Researcher: The target is a bacterial ornithine cyclodeaminase, with this sequence: MSSGPEFLTATTSKTPLFDGNDLQPGTHVTGVGAFTPEMQEIDVNTIKRARVIVDSREACMAEAGDIIKTNAHIEAELGDIVNGKYPGRNNNEEITFFKSVGLAAQDAAAAAAVLARAEVQRLGTMVEMD

The starting design is a 91-residue minibinder: SPYAGMSDEEIKRVIELGMDSVDRQIEFFEKLIEDKISRRVFRRLIRRLEEMRSALRAVYDDGNLKNVMRVIRAFSNLVAALDEMMRDLLS

In silico complex, binder last:
């Protein structure tokens, strides 16, 4: 069981959402927003503190603003952890950050496009994709 | 919103790209967890991806509000399943 807070970010923000220095030990962050080089949800302070895991090194280095704009050191690909080649966490106090550009980015874009076209303003605040 | 003012054709193209992306992600995770598929969190993630694929197809075929809400709900469920998988892997 995780011993710390868990956050998931799925926005199109071009600037960080929070200060990584405020994260408690043991926090896990999953970032599925920021799927272009210009977007960014995660700051350099998070990257400095976190064990950074990605779905694909190649895709994230090419497309993920959270990785590109922070010059993040990528510790492992998800597959290495699933296959037991690399540990997930060394201890319960580590901060971890999982970045994906492929998992939900196009799904989020499709939803946003349909919402914008349908003029469903109240529903748009639910996804905060703007 | 960057999607405001898009034509119906342009919106359908974005939805098609979303379906292609989900198809690639289903394939990616199926290969990644091949021998470990028995774990419930991995099966749940694949199922949420399949639900997302189905929802995107529905909104592609008929862009009504009901189908739009289905896509949004499927996305929320997928994100939750991803978080659950990461929690399981990192525990």
């Amino acid at each position: 069981m995780s011993s710390g807070p868990e956050f998931l970010t799925a926005t199109t923000s071009k600037t960080p959402l929070f200060d990584g220095n405020d994260l408690q030990p043991g926090t896990h962050v999953t970032g599925v927003g920021a799927f272009t080089p210009e977007m960014q949800e995660i700051d350099v302070n998070t990257i400095k503190r976190a064990r950074v895991i990605v779905d694909s090194r190649e895709a994230c280095m090419a497309e993920a603003g959270d990785i590109i704009k922070t010059n993040a050191h990528i510790e492992a690909e998800l597959g290495d952890i699933v296959n037991g080649k690399y540990p997930g966490r060394n201890n319960n106090e580590e901060i971890t950050f999982f970045k994906s550009v492929g998992l939900a980015a196009q799904d989020a874009a499709a939803a946003a496009a349909v919402l914008a076209r349908a003029e469903v303003q109240r529903l748009g605040t639910m996804v905060e994709m703007d | 919103s960057p999607y405001a003012g898009m034509s119906d054709e342009e919106i359908k193209r974005v939805i098609e790209l979303g379906m292609d992306s989900v198809d690639r992600q289903i394939e990616f995770f199926e290969k990644l967890i091949e021998d470990k598929i028995s774990r419930r969190v991995f099966r749940r993630l694949i199922r949420r991806l399949e639900e997302m694929r189905s929802a995107l197809r529905a909104v592609y075929d008929d862009g009504n509000l009901k189908n739009v809400m289905r896509v949004i709900r499927a996305f929320s469920n997928l994100v939750a399943a991803l978080d659950e998988m990461m929690r399981d892997l990192l525990s």

How does it sit?

Modeller: The structures and binding effects described here all come from computation, not experiment. The binder has three helices. Its Tyr3, Ile11, Ile15, Val68 and Val71 lie along the target helix running from Gln106 to Gln121, where binder Asp8 forms a salt bridge with Arg117. Binder Phe29, Leu32, Phe42 and Leu89 cover a hydrophobic patch made of target Leu78, Val82 and Leu103. The end of the third helix rests on target strands around Glu6, His28 and Phe98.

Researcher: What happens with Phe42Gln and Arg87Leu?

Modeller: That mutant is predicted to bind worse. In the second helix, Phe42 lies against target Val82, whereas the polar glutamine finds no lasting partner. In the third, Leu87 touches target Glu6 and His28 but cannot make arginine's salt bridge to Glu6. Either loss could matter. The starting sequence remains the working design.

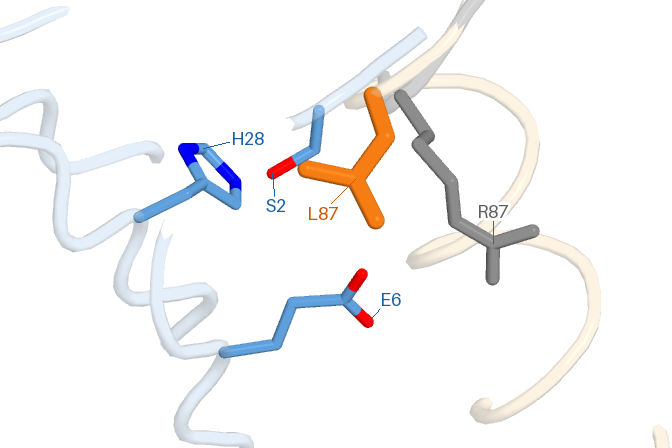
Arg87Leu near target Ser2, Glu6 and His28, with the old side chain in gray, the new one in orange and target residues in blue. Here and below, any dashes link polar atoms that lie close in one sampled model; the discussion ignores those that don't recur across predictions.

Researcher: And Leu32Ile with Leu90Phe?

Modeller: Predicted binding is about the same, so neither is kept. Ile32, in the first helix, holds on to target Val82 but loses Gly79. Near the binder's C-terminus, Phe90 retains target His28, Gly88 and Thr96 and also reaches Ile53 and Ile81. Both positions stay hydrophobic, and their gains and losses may cancel.

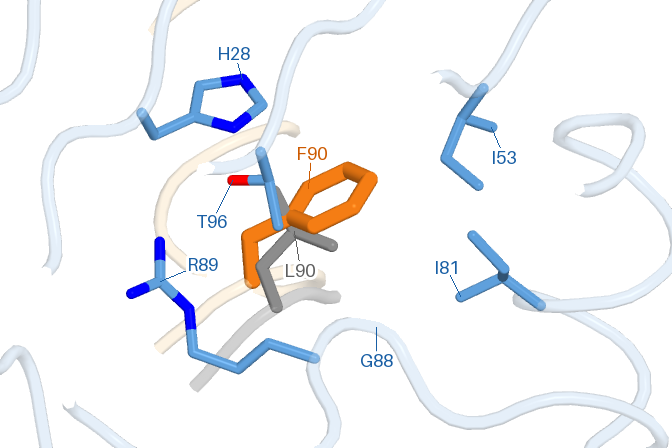
Leu90Phe among target His28, Ile53, Ile81, Gly88, Arg89 and Thr96.

Researcher: What about Arg87Glu alone?

Modeller: It is expected to bind about as well, and the working design stays. The salt bridge to target Glu6 gives way to neighbouring negative charges. However, the binder shifts, and Glu87 meets target Met1 and hydrogen-bonds to the backbone of Ser2. The salt bridge appears dispensable, perhaps because these contacts compensate.

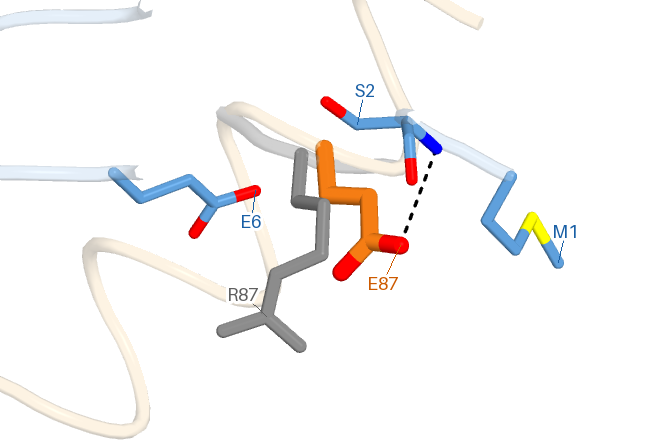
Arg87Glu beside target Met1, Ser2 and Glu6.

Researcher: How does Leu78His with Met86Gln fare?

Modeller: This mutant is expected to be a weaker binder and is dropped. Its pose is too uncertain to describe new contacts. Both substitutions are in the third helix, where the binder's Leu78 grazes target Leu103 and Asp107, and Met86 nestles against target His28, Leu78 and Phe98. Polar side chains may suit these largely nonpolar surroundings poorly, though the two effects cannot be separated.

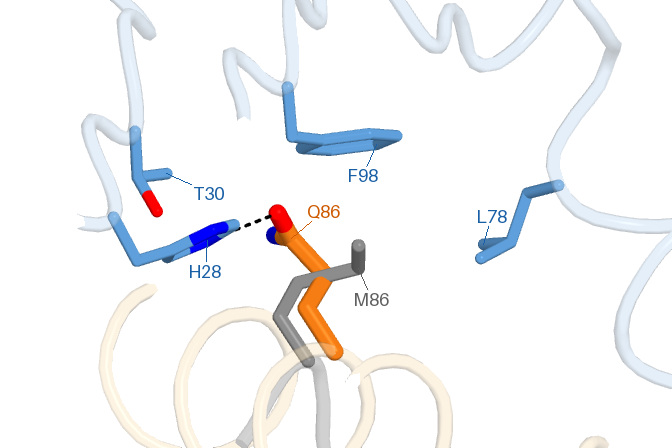
Met86Gln with target His28, Thr30, Leu78 and Phe98.

Researcher: What does Val68Met together with Arg87Glu do?

Modeller: The pair is predicted to bind better and becomes the working design. Early in the third helix, Val68 touches target Val114 and Leu115. The longer, flexible methionine trades Leu115 for Arg117, Ala118 and Gln121, covering more of the target helix. Glu87 touches target Ser2 and still faces Glu6, while binder Arg24 and Gln25 gain hydrogen bonds to target Gln106 and Asp107, respectively. Since Arg87Glu alone makes little difference, Met68 is the likelier source of the gain.

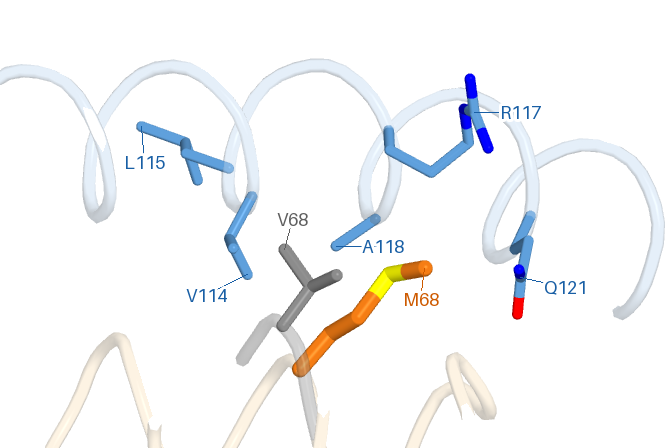
Val68Met alongside target Val114, Leu115, Arg117, Ala118 and Gln121.

Researcher: From there, what about Arg24Leu and Phe29Trp, both in the first helix?

Modeller: They give a mutant predicted to bind worse, so neither is adopted. Leucine cannot replace Arg24's hydrogen bond to target Gln106. Trp29 keeps phenylalanine's contact with target Leu103 and adds target Leu78, but nearby binder Leu32 loses target Gly79. The missing hydrogen bond, the bulkier ring or both could be responsible.

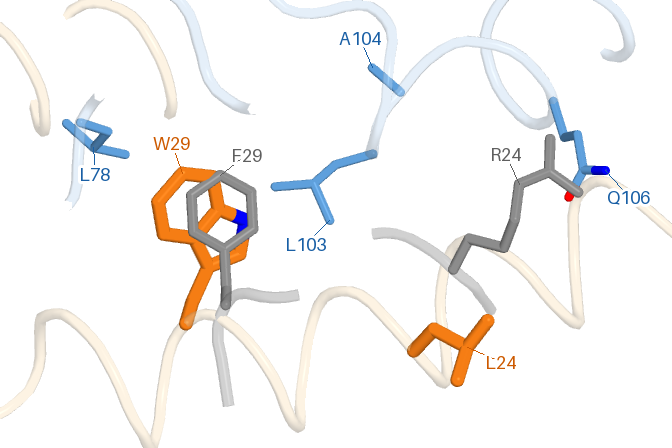
Phe29Trp and Arg24Leu near target Leu78, Leu103, Ala104 and Gln106.

Researcher: And Ser1Glu with Val59Ala?

Modeller: A weaker binder is expected, and the working design stands. Ser1, at the N-terminus, only brushes target Ala116, as second-helix Val59 does Val114. Neither replacement holds a contact. Binder Met68 also loses target Arg117 and Ala118, so the cost may be indirect, perhaps through looser packing around the smaller alanine.

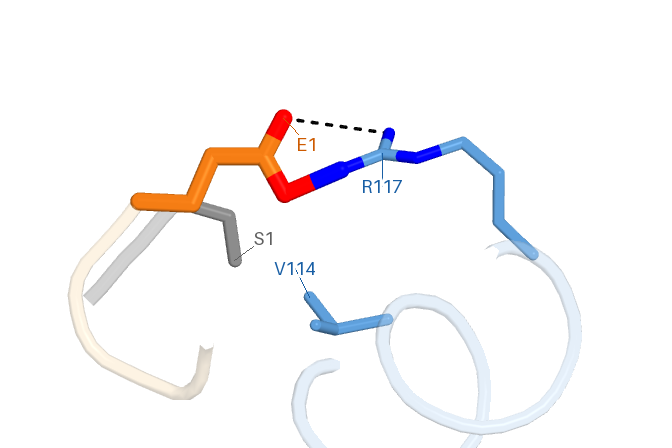
Ser1Glu, with the old binder overlaid on the new pose and target Val114 and Arg117 drawn.

Researcher: What comes of Phe29Val plus Leu89Met?

Modeller: This combination is predicted to bind worse and is set aside. Val29 is apparently too short to reach target Leu103. At the end of the third helix, Met89 exchanges leucine's contact with target Val82 for Leu78 and Ile81. Binder Leu32 also comes away from target Leu78, Gly79 and Val82, suggesting that packing across this patch is disturbed.

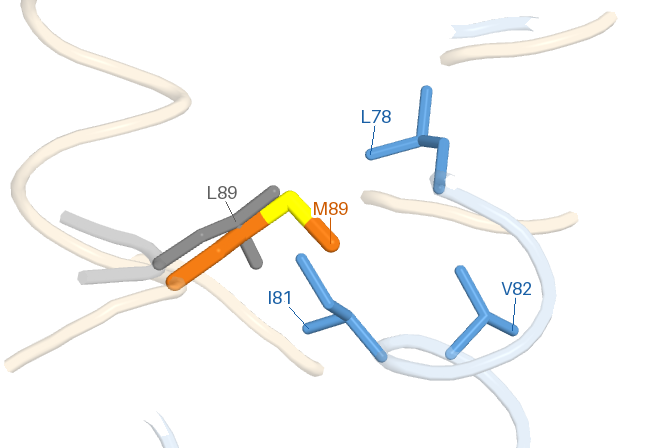
Leu89Met beside target Leu78, Ile81 and Val82.

Researcher: What about Phe29Glu by itself?

Modeller: It is expected to be a weaker binder, so Phe29 stays. Glutamate loses the contact with target Leu103, and binder Leu32 slips off target Leu78 and Gly79. A charged group is a poor match for a leucine surface, and this lone substitution suggests that the phenyl ring contributes in its own right.

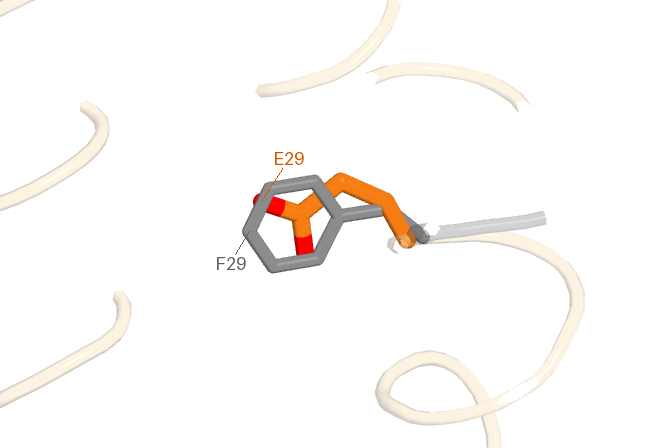
Phe29Glu, with the old binder overlaid on the new pose and no target residue near enough to draw.

Researcher: How about Gly18His and Ile72Glu?

Modeller: Little change in binding is predicted, and neither is carried forward. In the first helix, where glycine scarcely meets the target, His18 hydrogen-bonds to target Asp107 and touches Ala108. In the third, Glu72 gives up isoleucine's hydrophobic contact with target Leu115. The binder also shifts, taking its Tyr3 off target Ala109, Ala112 and Ala113. The polar gain may offset the lost packing.

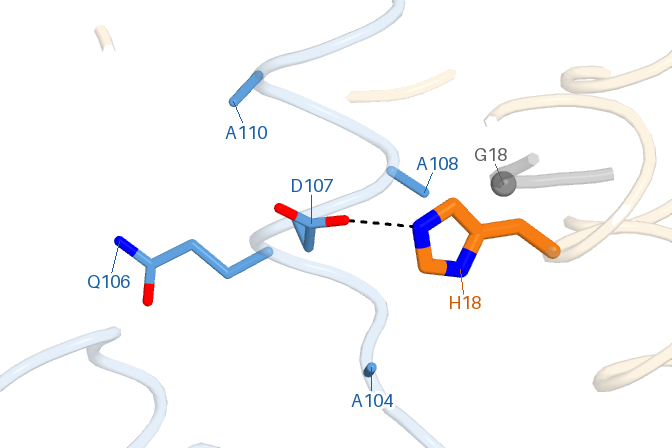
Gly18His near target Ala104, Gln106, Asp107, Ala108 and Ala110.

Researcher: And Leu78Ile with Leu89Tyr?

Modeller: The prediction is that this mutant binds worse, so it is not kept. Binder Ile78 skims target Asp107 just as leucine does. Tyr89 retains target Val82 and adds Ile81, but its neighbour Leu90 loses target Thr96 and a backbone hydrogen bond to Arg89. The large ring might unsettle the helix end, although Ile78 could also contribute.

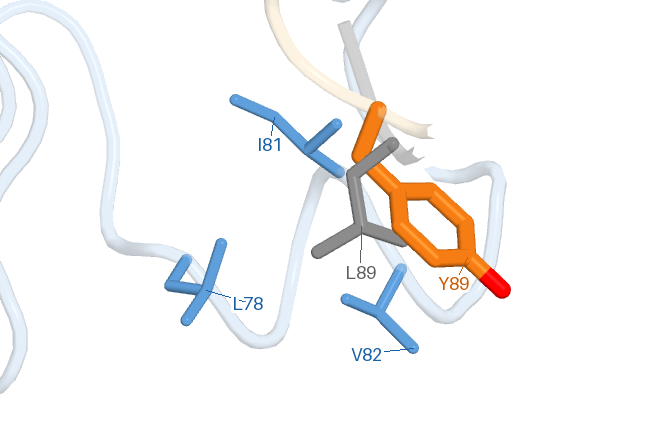
Leu89Tyr against target Leu78, Ile81 and Val82.

Researcher: What do Ser1Ile and Ser21Tyr do?

Modeller: Together they are expected to make a weaker binder, and both serines stay. Ile1 loses the faint contact with target Ala116. In the first helix, Tyr21 sits against target Gln106 as serine does, but the hydrogen bonds from binder Arg24 to Gln106 and from Gln25 to Asp107 disappear. Crowding by tyrosine is plausible, though its effect is not isolated.

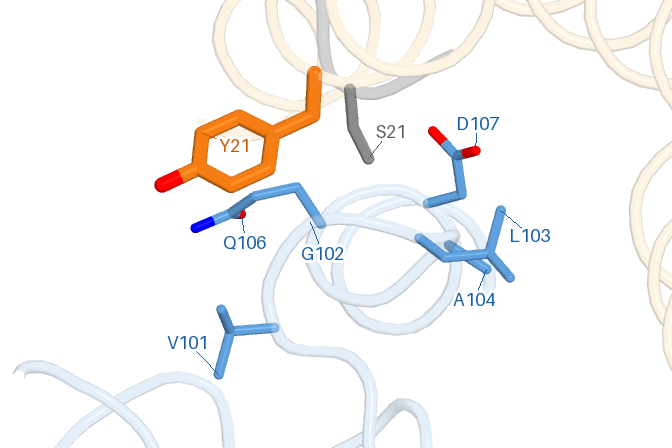
Ser21Tyr near target Val101, Gly102, Leu103, Ala104, Gln106 and Asp107.

Researcher: What about Leu89Phe on its own?

Modeller: It is predicted to bind worse, so Leu89 remains. The ring keeps target Val82 and adds Ile81, while binder Leu32 loses target Leu78 and Gly79. Methionine, tyrosine and phenylalanine all reach Ile81, and all appear in mutants with weaker predicted binding. Leucine's shape probably fits better with the surrounding packing.

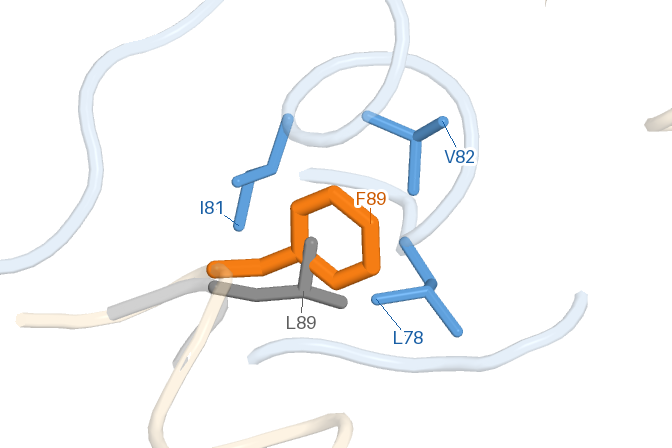
Leu89Phe next to target Leu78, Ile81 and Val82.

Researcher: And Ile11Val?

Modeller: Binding is expected to be essentially unchanged, and the working design keeps isoleucine. This first-helix residue leans on target Arg117, which the shorter valine only grazes. Close packing here seems to contribute little.

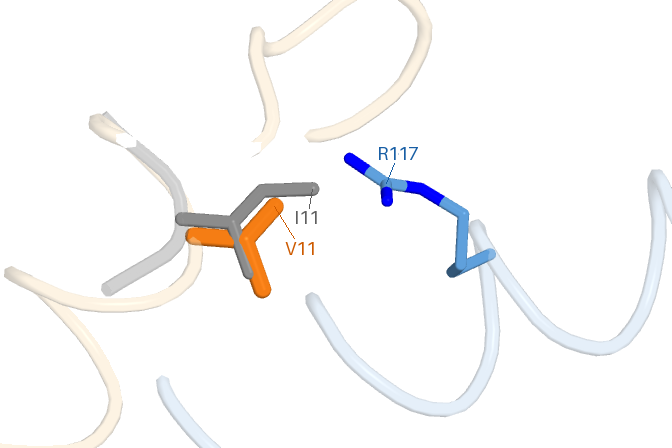
Ile11Val beside target Arg117.

Researcher: What happens with Gly63Met?

Modeller: This mutant is predicted to bind better and takes over as the working design. Gly63, in the loop between the second and third helices, has only a glancing contact with target Gln121. Methionine supplies a side chain that lies against target Arg117, plausibly covering the nonpolar stretch of the arginine.

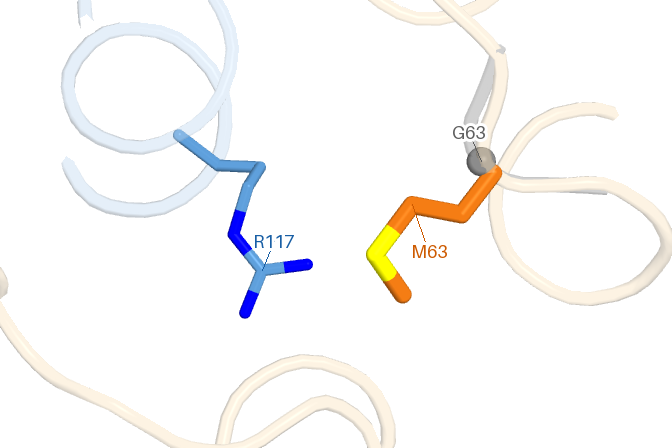
Gly63Met next to target Arg117.

Researcher: From that design, what about Leu17Ala and Leu56Tyr?

Modeller: A stronger binder is expected, and both enter the working design. In the first helix, Ala17 still touches target Gln106 despite being smaller. In the second, Leu56 hardly reaches target Ala110, whereas tyrosine rests on Ala110 and Asp107 and hydrogen-bonds to Asp107. A ring carrying a hydroxyl suits an alanine beside a carboxylate. The predicted gain comes despite losing binder Arg24's hydrogen bond to Gln106, but neither substitution can be credited alone.

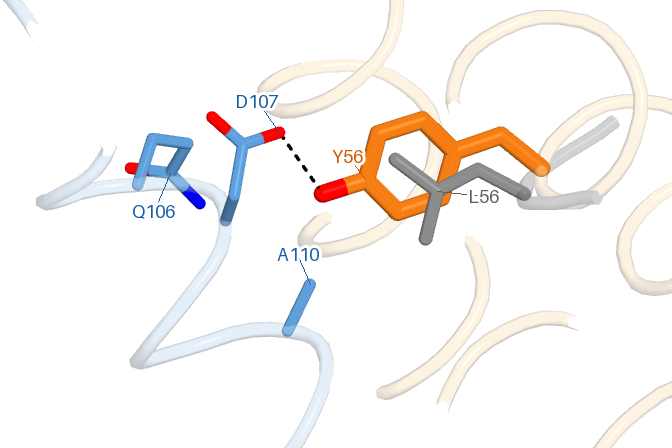
Leu56Tyr with target Gln106, Asp107 and Ala110.

Researcher: And Ala17Leu with Met52Phe?

Modeller: That mutant is predicted to bind far worse and is discarded. The restored Leu17 only brushes target Gln106. Second-helix Phe52 presses on target Asp107, which methionine just grazes. Meanwhile, binder Tyr56 and Leu78 lose their packing on Asp107, and Gln25 loses a hydrogen bond to the backbone of target Ala104. Phenylalanine may crowd out better partners for the aspartate, but Leu17 could share the blame.

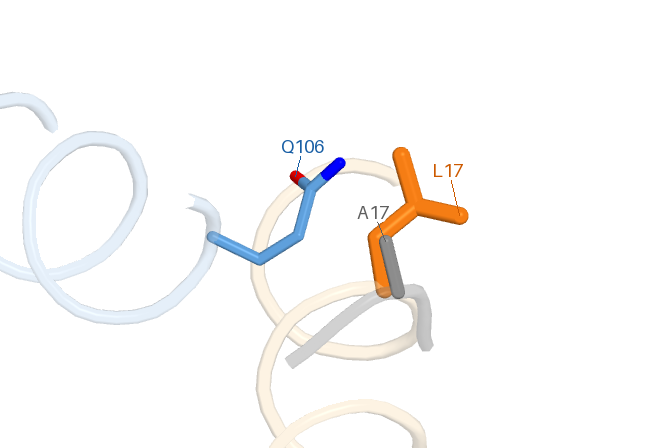
Ala17Leu beside target Gln106.

Researcher: Which design comes out best overall?

Modeller: The one carrying Leu17Ala, Leu56Tyr, Gly63Met, Val68Met and Arg87Glu. It is predicted to bind far better than the start, and its interface is modelled with confidence. Its sequence is: SPYAGMSDEEIKRVIEAGMDSVDRQIEFFEKLIEDKISRRVFRRLIRRLEEMRSAYRAVYDDMNLKNMMRVIRAFSNLVAALDEMMEDLLS

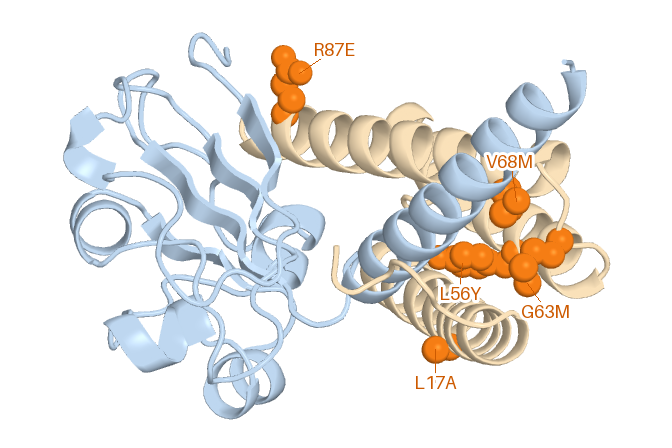
The whole final complex, with the target in pale blue, the binder in pale orange and side chains that differ from the start as orange spheres.

Researcher: So what does this target want from a binder?

Modeller: The predictions favor broad, mostly nonpolar coverage of the target's helix from Gln106 to Gln121, with binder Tyr3, Phe75 and a long, flexible Met68 against it. They also favor methionine at binder position 63, although its contact with target Arg117 is not evident in the final complex. Around target Gln106 and Asp107, they favor hydrogen-bonding partners such as binder Gln25 and Tyr56, the latter in combination with a small Ala17.

On the patch of target Leu78, Val82 and Leu103, the preference is for well-fitted hydrophobic side chains: binder Phe29, Leu32, Phe42 and Leu89, with Met86 and Leu90 covering the adjoining strands. Binder position 87 tolerates either charge, and position 11 tolerates valine.

The predictions argue most directly against glutamate at binder position 29 and phenylalanine at 89. Less certainly, since these come in pairs, they discourage polar residues at 42, 78 and 86 and bulky rings at 21 and 52. An added contact is a poor bargain when it displaces those of its neighbours.